The starting design is a helical minibinder that rests its second and third helices against a bacterial corrinoid adenosyltransferase.

Target: MKIYTKTGDQGTTALFGGQRIRKDADLIQLVGEVDELNACLGLAVSTTEDQLIGQILQRLQHELFNLGAEVATPSAQLHKLDSLIDSKQVGRMEADIDELESHLSPIRQFILPGGGLTASTLHLARTVCRRCERKAVSLNGEEQLVSPPILQYLNRLSDLLFILARRANAVSGQPDIYWQQNLSTKL

Starting design: SILEDMEELLAVLEEQLRQVERLRERRGGDPELRDERDYLRYAIRRLRRAIRRLRRDGELSFRGFYIYMNAFDDAADAEVMIRDFRKELREEDS

Predicted structure:
């Protein structure tokens, strides 16, 4: 949409309209990135033989479809959606994380993204999820264009994808790949 | 110690936030700088919480360690962004 759209903006609106167009473009970008994230989860499902990973990812794919629809829907129209993201989905992910963590050794070094194919795919999905989270932080600023539960969801989803990648390596007999350099010296 | 490393990383992020705020004074209204300010504030809050929990508990949870890893990446990204913006400002001044 052009900076001078049919939104009815005033005479100072070129700057104002440009800011609105950018925010609309950011929302459209987030919707596309959530769709990409969902595709990454679909790929991970196709690579895994682990039933628990597959079941969790398929649930997340349905939730991400709902999340994308919610982001794309103006506030006045949200009542038309069957499902909104709220604290229940975040709580379920926290339960998944706790269960997965109970079967894995503690982390003491940074993990590089890799290992088996499923784990590597999940790490890719995780980085796409973090890109979604960064955009949601921007959109949840002064104008609150996305709901706080959506930001919480994306944040917790990156946690969950990280630990699912660890499980994928564990069940396939592939070790996680550890980064050995002292992290404070990189910067 | 991990705690000392996390505290050093927090100080890096806090200095980066100050640098972004100074750049914003010169380029008022720049959406990339606003977005980075907001994200750095978000990352700093999360890292501070992870540090408080580490001090309280004496060990770092899975989620605390993941926050620490993300903050490391966030600082690297911010450094590149700040450097690129400073280059743009020098070119505009010349």
């Amino acid at each position: 949409m052009k900076i001078y759209t049919k939104t009815g903006d005033q005479g100072t609106t070129a700057l104002f309209g440009g800011q609105r167009i950018r925010k609309d473009a950011d929302l459209i970008q987030l919707v596309g990135e959530v769709d990409e994230l969902n595709a990454c989860l679909g790929l991970a499902v196709s690579t895994t033989e682990d039933q628990l990973i597959g079941q969790i990812l398929q649930r997340l794919q349905h939730e991400l479809f709902n999340l994308g629809a919610e982001v794309a829907t103006p506030s006045a129209q949200l009542h038309k959606l069957d499902s909104l993201i709220d604290s229940k989905q975040v709580g379920r992910m926290e339960a998944d994380i706790d269960e997965l963590e109970s079967h894995l050794s503690p982390i003491r070094q940074f993990i590089l993204p890799g290992g088996g194919l499923t784990a590597s795919t999940l790490h890719l999905a995780r980085t796409v999820c973090r890109r979604c989270e960064r955009k949601a932080v921007s959109l949840n600023g002064e104008e609150q264009l996305v709901s706080p539960p959506i930001l919480q969801y994306l944040n917790r989803l990156s946690d969950l994808l990280f630990i699912l990648a660890r499980r994928a390596n564990a069940v396939s007999g592939q070790p996680d790949i550890y980064w050995q350099q002292n992290l404070s010296t990189k910067l | 110690s991990i705690l000392e490393d996390m505290e050093e990383l927090l100080a890096v992020l806090e200095e980066q936030l100050r640098q972004v705020e100074r750049l914003r004074e010169r380029r008022g209204g720049d959406p990339e700088l606003r977005d980075e300010r907001d994200y750095l504030r978000y990352a700093i809050r999360r890292l501070r919480r992870a540090i408080r929990r580490l001090r309280r508990d004496g060990e770092l949870s899975f989620r605390g360690f993941y926050i620490y890893m993300n903050a490391f990446d966030d600082a690297a990204d911010a450094e590149v962004m700040i450097r690129d913006f400073r280059k743009e400002l020098r070119e505009e001044d010349s």

The binder's second helix lies along the target's Arg134, Val137 and Ser138, while its third sets aromatic side chains against a loop around the target's Phe110 and a helix bearing Phe162. Every structure and outcome here is a computed prediction, untested by experiment. Each trial mutates the reference, meaning the best binder so far.

## Trial 1

We begin with serine in place of Asp5, tyrosine in place of Glu8 and phenylalanine in place of Met69. Only Met69 touches the target, at Phe110, Ile111 and Phe162.

For this binder, the set is predicted to be binding-neutral. Phe69 keeps both aromatic neighbors but loses Ile111, apparently an even trade.

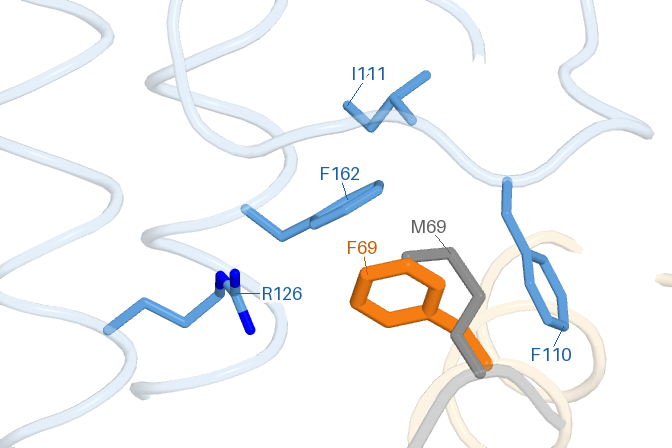
Phenylalanine in place of Met69 near the target's Phe110, Ile111 and Phe162, with old side chains gray, new ones orange and target residues blue. In every panel, a dashed line is a polar contact in that particular model; only those that persist from model to model count as bonds in the text.

## Trial 2

Histidine goes in place of Asp38, phenylalanine in place of Tyr39 and glutamine in place of Arg63. The old residues respectively graze the target's Val137, hydrogen-bond to Arg130 and sit near the like-charged Arg156.

With these introduced, predicted binding declines. His38 and Gln63 hydrogen-bond to the target's Glu142 and Asp159, but Phe39 lacks the hydroxyl for Arg130, a possible cost.

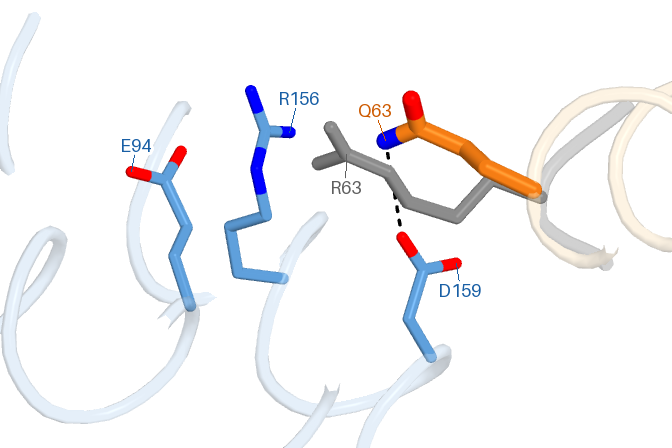
Glutamine in place of Arg63, with the target's Glu94, Arg156 and Asp159.

## Trial 3

Next come tyrosine in place of Asp35, glutamate in place of the peripheral Asp38 and serine in place of Phe62. Asp35 salt-bridges the target's Arg22; Phe62 packs against Glu101, Ile107 and Ile163.

In silico, this should lower affinity sharply. Tyr35 forfeits the bridge, and Ser62 hydrogen-bonds to the target's Glu101 and Arg166 but leaves both isoleucines. Either loss could matter.

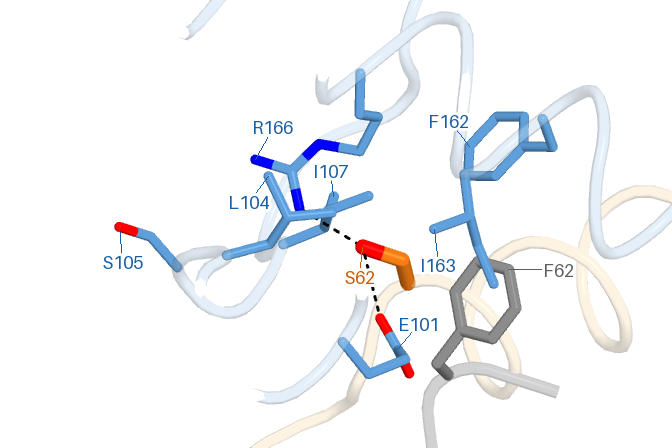
Serine in place of Phe62, with the target's Glu101, Ile107, Ile163 and Arg166.

## Trial 4

This variant has arginine in place of Asp35, leucine in place of Tyr39 and tryptophan in place of Phe72. Their predecessors' target partners include Arg22, Arg130 and Trp179, respectively.

The modelled interaction is weakened. Arg35 faces the target's Arg22 with a like charge, Leu39 cannot hydrogen-bond to Arg130, and Trp72 touches only Phe110. Charge repulsion plausibly contributes.

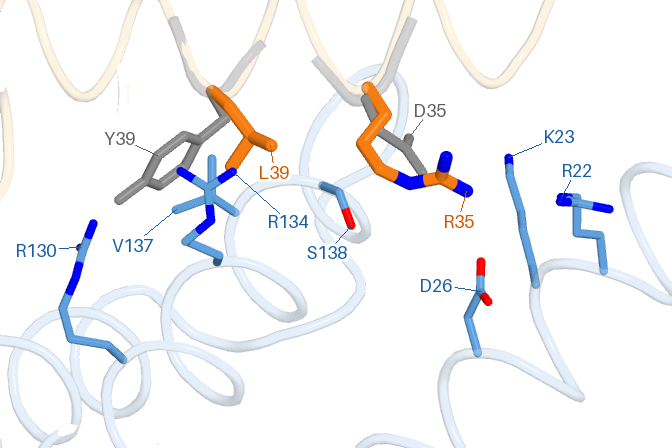
Arginine in place of Asp35 and leucine in place of Tyr39, near the target's Arg22, Arg130 and Arg134.

## Trial 5

Serine goes in place of Glu36, glutamate in place of Arg63 and aspartate in place of Ala76. Glu36 salt-bridges the target's Arg134, Arg63 neighbors Arg156, and Ala76 brushes Leu187.

Probably, this leaves the binder holding on far less tightly. No reliable bound arrangement emerges, so contacts cannot explain the result.

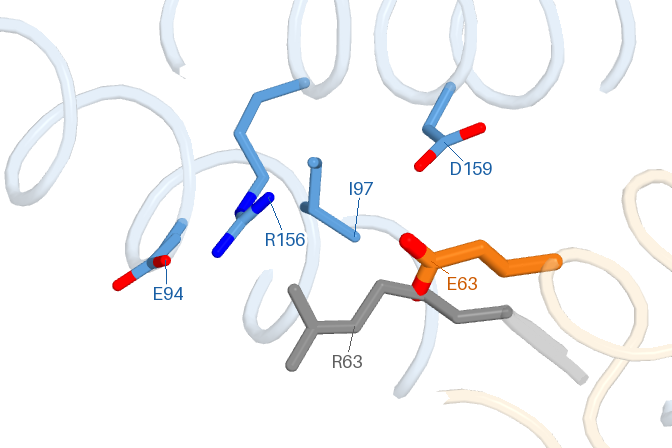
Glutamate in place of Arg63, with the target's Glu94, Arg156 and Asp159.

## Trial 6

Here we have valine in place of Phe62, tyrosine in place of Phe65 and glutamate in place of Asp74. Both phenylalanines touch the target's Ile107, and Asp74 bridges Arg130 and Arg134.

The combination is predicted to hinder binding severely. Tyr65 hydrogen-bonds to the target loop's backbone, but Val62 loses Ile107 and Glu74 loses Arg130. Those losses may outweigh the gain.

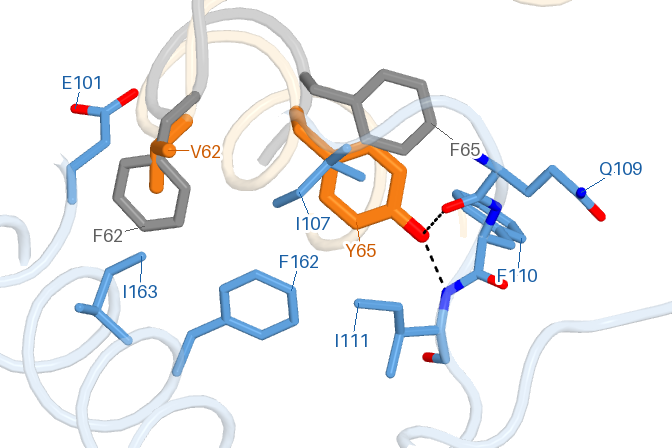
Valine in place of Phe62 and tyrosine in place of Phe65, near the target's Ile107, Gln109 and Ile111.

## Trial 7

Histidine goes in place of Tyr66, threonine in place of Ile67 and serine in place of Asn70. Tyr66 packs among the target's Arg126, Ser158, Asp159 and Phe162, Ile67 has no steady partner, and Asn70 hydrogen-bonds to Arg130.

Computed binding improves, and this becomes the reference. His66 retains most of the packing and hydrogen-bonds to the target's Asp159, while Ser70 holds Arg130. A smaller polar ring may suit these charged surroundings, though the mutations share the credit.

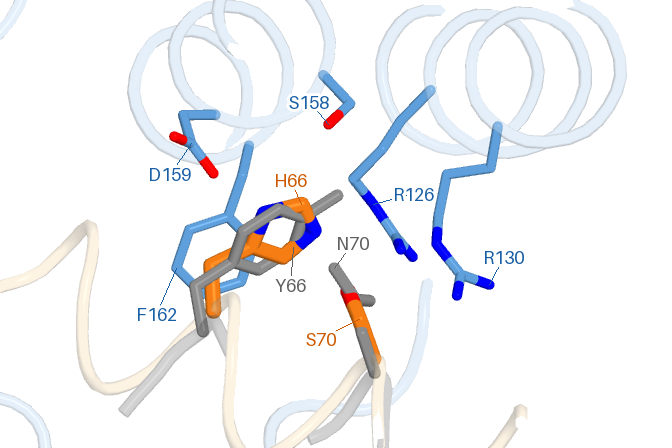
Histidine in place of Tyr66 and serine in place of Asn70, with the target's Arg126, Arg130 and Asp159.

## Trial 8

Now come tryptophan in place of Tyr39, valine in place of Ala43 and glutamine in place of Met69. Tyr39 rests on the target's Arg134 and Val137, Ala43 makes no steady contact, and Met69 meets Phe110, Ile111 and Phe162.

In silico, affinity should rise, so all three are carried forward. Trp39 extends to the target's Glu133, Gln69 hydrogen-bonds to Ile111's backbone, and the binder's Arg63 gains a salt bridge to the target's Glu94. Broader packing and better polar pairing may both help.

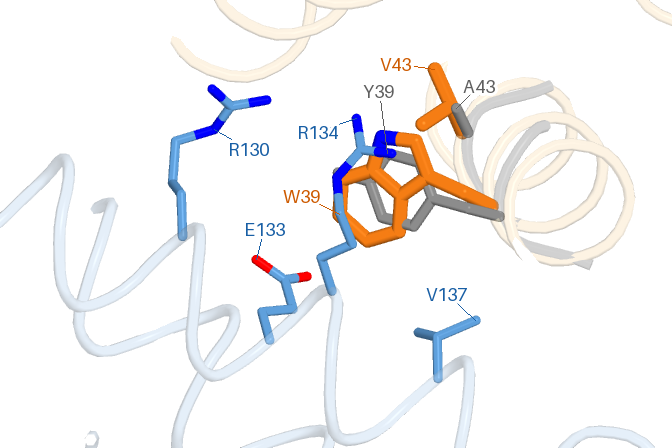
Tryptophan in place of Tyr39 and valine in place of Ala43, near the target's Glu133, Arg134 and Val137.

## Trial 9

Aspartate goes in place of Arg34, valine in place of Phe62 and tyrosine in place of His66. Arg34 sits near the target's Arg22, Phe62 reaches Ile107 and Ile163, and His66 bonds to Asp159.

The predicted interaction weakens. Asp34 finds no partner, Val62 misses both isoleucines, and Tyr66 lacks histidine's hydrogen bond. Valine may be too short here.

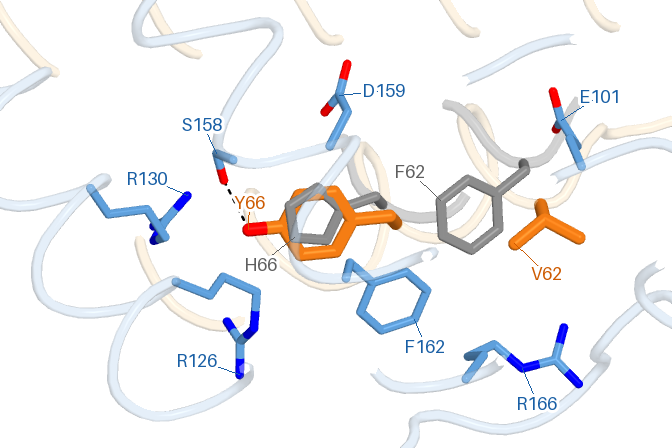
Valine in place of Phe62 and tyrosine in place of His66, with the target's Glu101, Asp159 and Phe162.

## Trial 10

This variant has isoleucine in place of Leu60, glutamate in place of Phe62 and tyrosine in place of Phe72. Leu60 has no steady contact, Phe62 covers the target's Ile107 and Ile163, and Phe72 meets Phe110 and Trp179.

The binder probably holds about as tightly, and the reference stays. Ile60 grazes the target's Ile107 and Tyr72 adds Leu187. Glu62 still reaches Ile163 and salt-bridges Arg166, perhaps offsetting the missing ring.

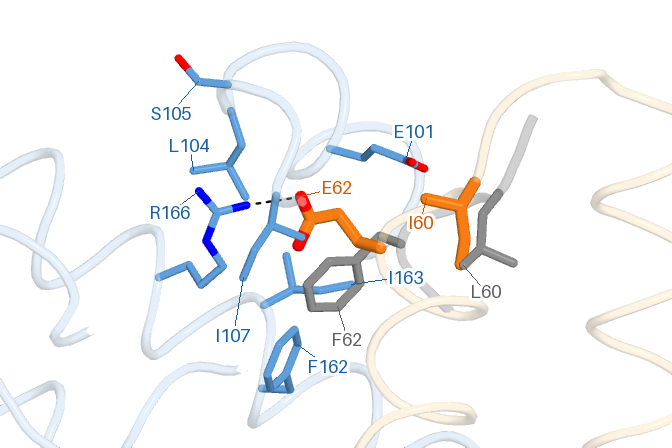
Glutamate in place of Phe62 and isoleucine in place of Leu60, near the target's Ile107, Ile163 and Arg166.

## Trial 11

Methionine goes in place of Phe62, tyrosine in place of His66 and isoleucine in place of Asp74. The outgoing residues engage the target's Ile163, Asp159 and Arg130, respectively.

These mutations are expected to hinder binding. Met62 touches only the target's Glu101 and Leu104, Tyr66 shifts toward Ile107 without bonding to Asp159, and Ile74 merely leans on Arg130. Lost polar pairing may contribute.

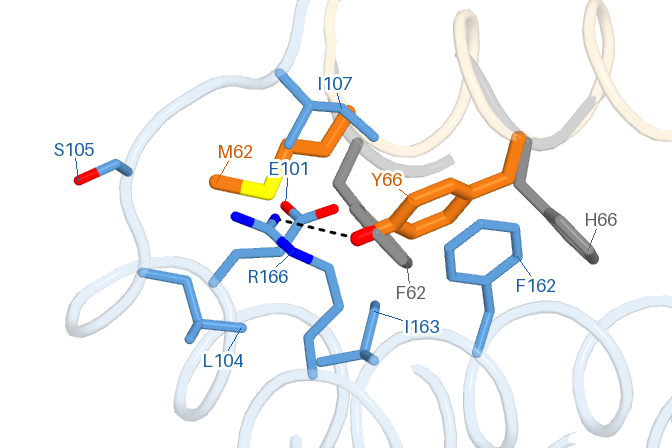
Methionine in place of Phe62 and tyrosine in place of His66, with the target's Glu101, Leu104 and Ile107.

## Trial 12

Next are glutamate in place of Arg34, tyrosine in place of Arg63 and phenylalanine in place of Tyr68. Arg34 neighbors the target's Arg22, Arg63 now bridges Glu94 and Asp159, and Tyr68 touches Phe110.

Predicted binding holds steady, leaving the reference unchanged. Glu34 has no partner and Phe68 keeps its contact. Tyr63 still packs on the target's Ile97, Arg156 and Asp159, suggesting bulk can substitute for charge.

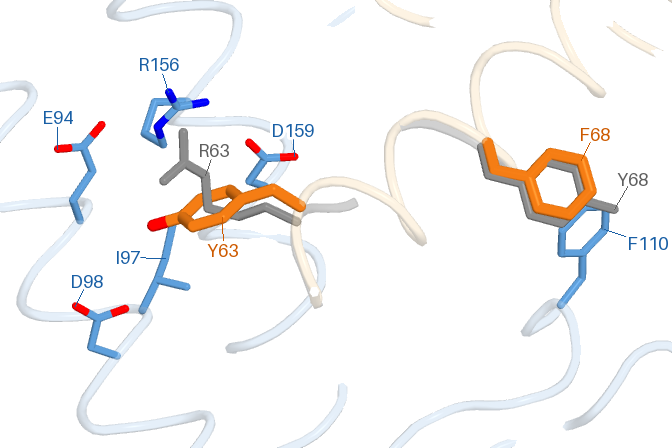
Tyrosine in place of Arg63 and phenylalanine in place of Tyr68, with the target's Ile97, Phe110 and Asp159.

## Trial 13

Glutamate goes in place of both Arg63 and Asp74, and lysine in place of Phe65. Arg63 pairs with the target's Glu94 and Asp159, Asp74 with Arg130, and Phe65 lines the loop from Ile107 to Phe110.

In silico, affinity should fall steeply. Glu74 keeps its bridge, but Glu63 approaches the target's Asp98 and Lys65 its Arg108. Like charges and lost loop packing are likely causes.

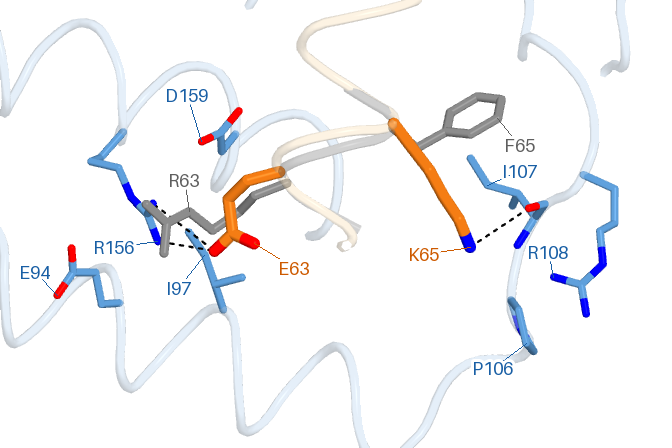
Glutamate in place of Arg63 and lysine in place of Phe65, near the target's Glu94, Ile107 and Arg108.

## Trial 14

Here we have methionine in place of Phe62, threonine in place of Asp73 and valine in place of Asp74. Phe62's target contacts include Ile163, Asp73 has none, and Asp74 bridges Arg130.

The modelled interaction is preserved, and the reference stands. Met62 reaches the target's Ile163, while Val74 only skims Arg130. That bridge seems dispensable, which points toward Tyr66 in trial 11 without isolating it.

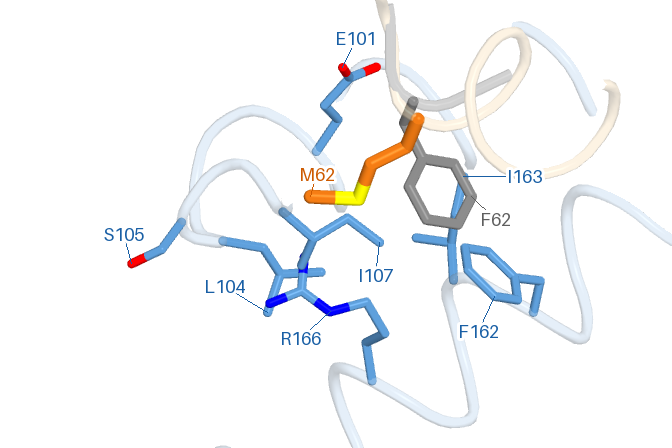
Methionine in place of Phe62, with the target's Glu101, Leu104, Ile163 and Arg166.

## Trial 15

Leucine goes in place of both Phe62 and Phe65, and methionine in place of Phe72. These rings cover the target's Ile163, Phe110 and Trp179, respectively.

This probably leaves binding about as tight, so nothing carries forward. The binder shifts and Met72 loses the target's Trp179, but the leucines retain much of the packing. Nonpolar bulk may matter more than aromaticity.

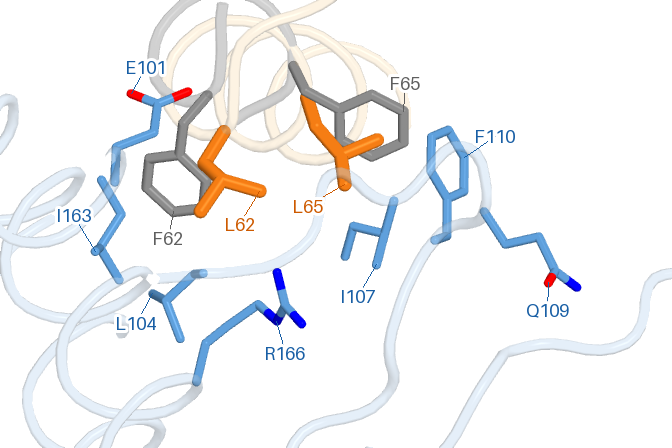
Leucine in place of Phe62 and Phe65, with the target's Ile107, Phe110 and Ile163.

## What this target wants

The best design comes from trial 8 and has a confidently predicted interface. It differs from the start at Trp39, Val43, His66, Thr67, Gln69 and Ser70.

Final design: SILEDMEELLAVLEEQLRQVERLRERRGGDPELRDERDWLRYVIRRLRRAIRRLRRDGELSFRGFHTYQSAFDDAADAEVMIRDFRKELREEDS

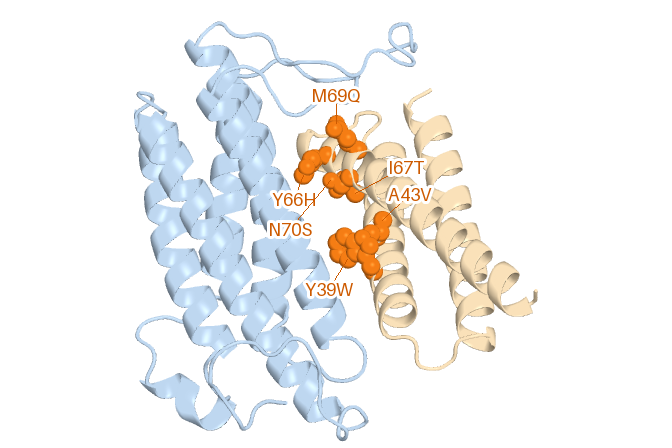
The final complex, with the target pale blue, the binder pale orange and side chains that differ from the start as orange spheres.

Because mutations came in groups, individual preferences are inferences. On the binder's second helix, the predictions favor acids at 35 and 36 facing the target's Arg22 and Arg134, and tryptophan at 39 beside Tyr42 over the target's Val137.

On the third helix, they favor a large side chain at 62 reaching the target's Ile163, arginine or tyrosine at 63, and nonpolar bulk at 65 and 72 against the target's Phe110. Histidine at 66, glutamine at 69 and serine at 70 supply hydrogen bonds to the target's Asp159, Ile111 backbone and Arg130.

The predictions discourage short side chains at 62, tyrosine at 66, and like-charge pairings from arginine at 35, glutamate at 63 or lysine at 65.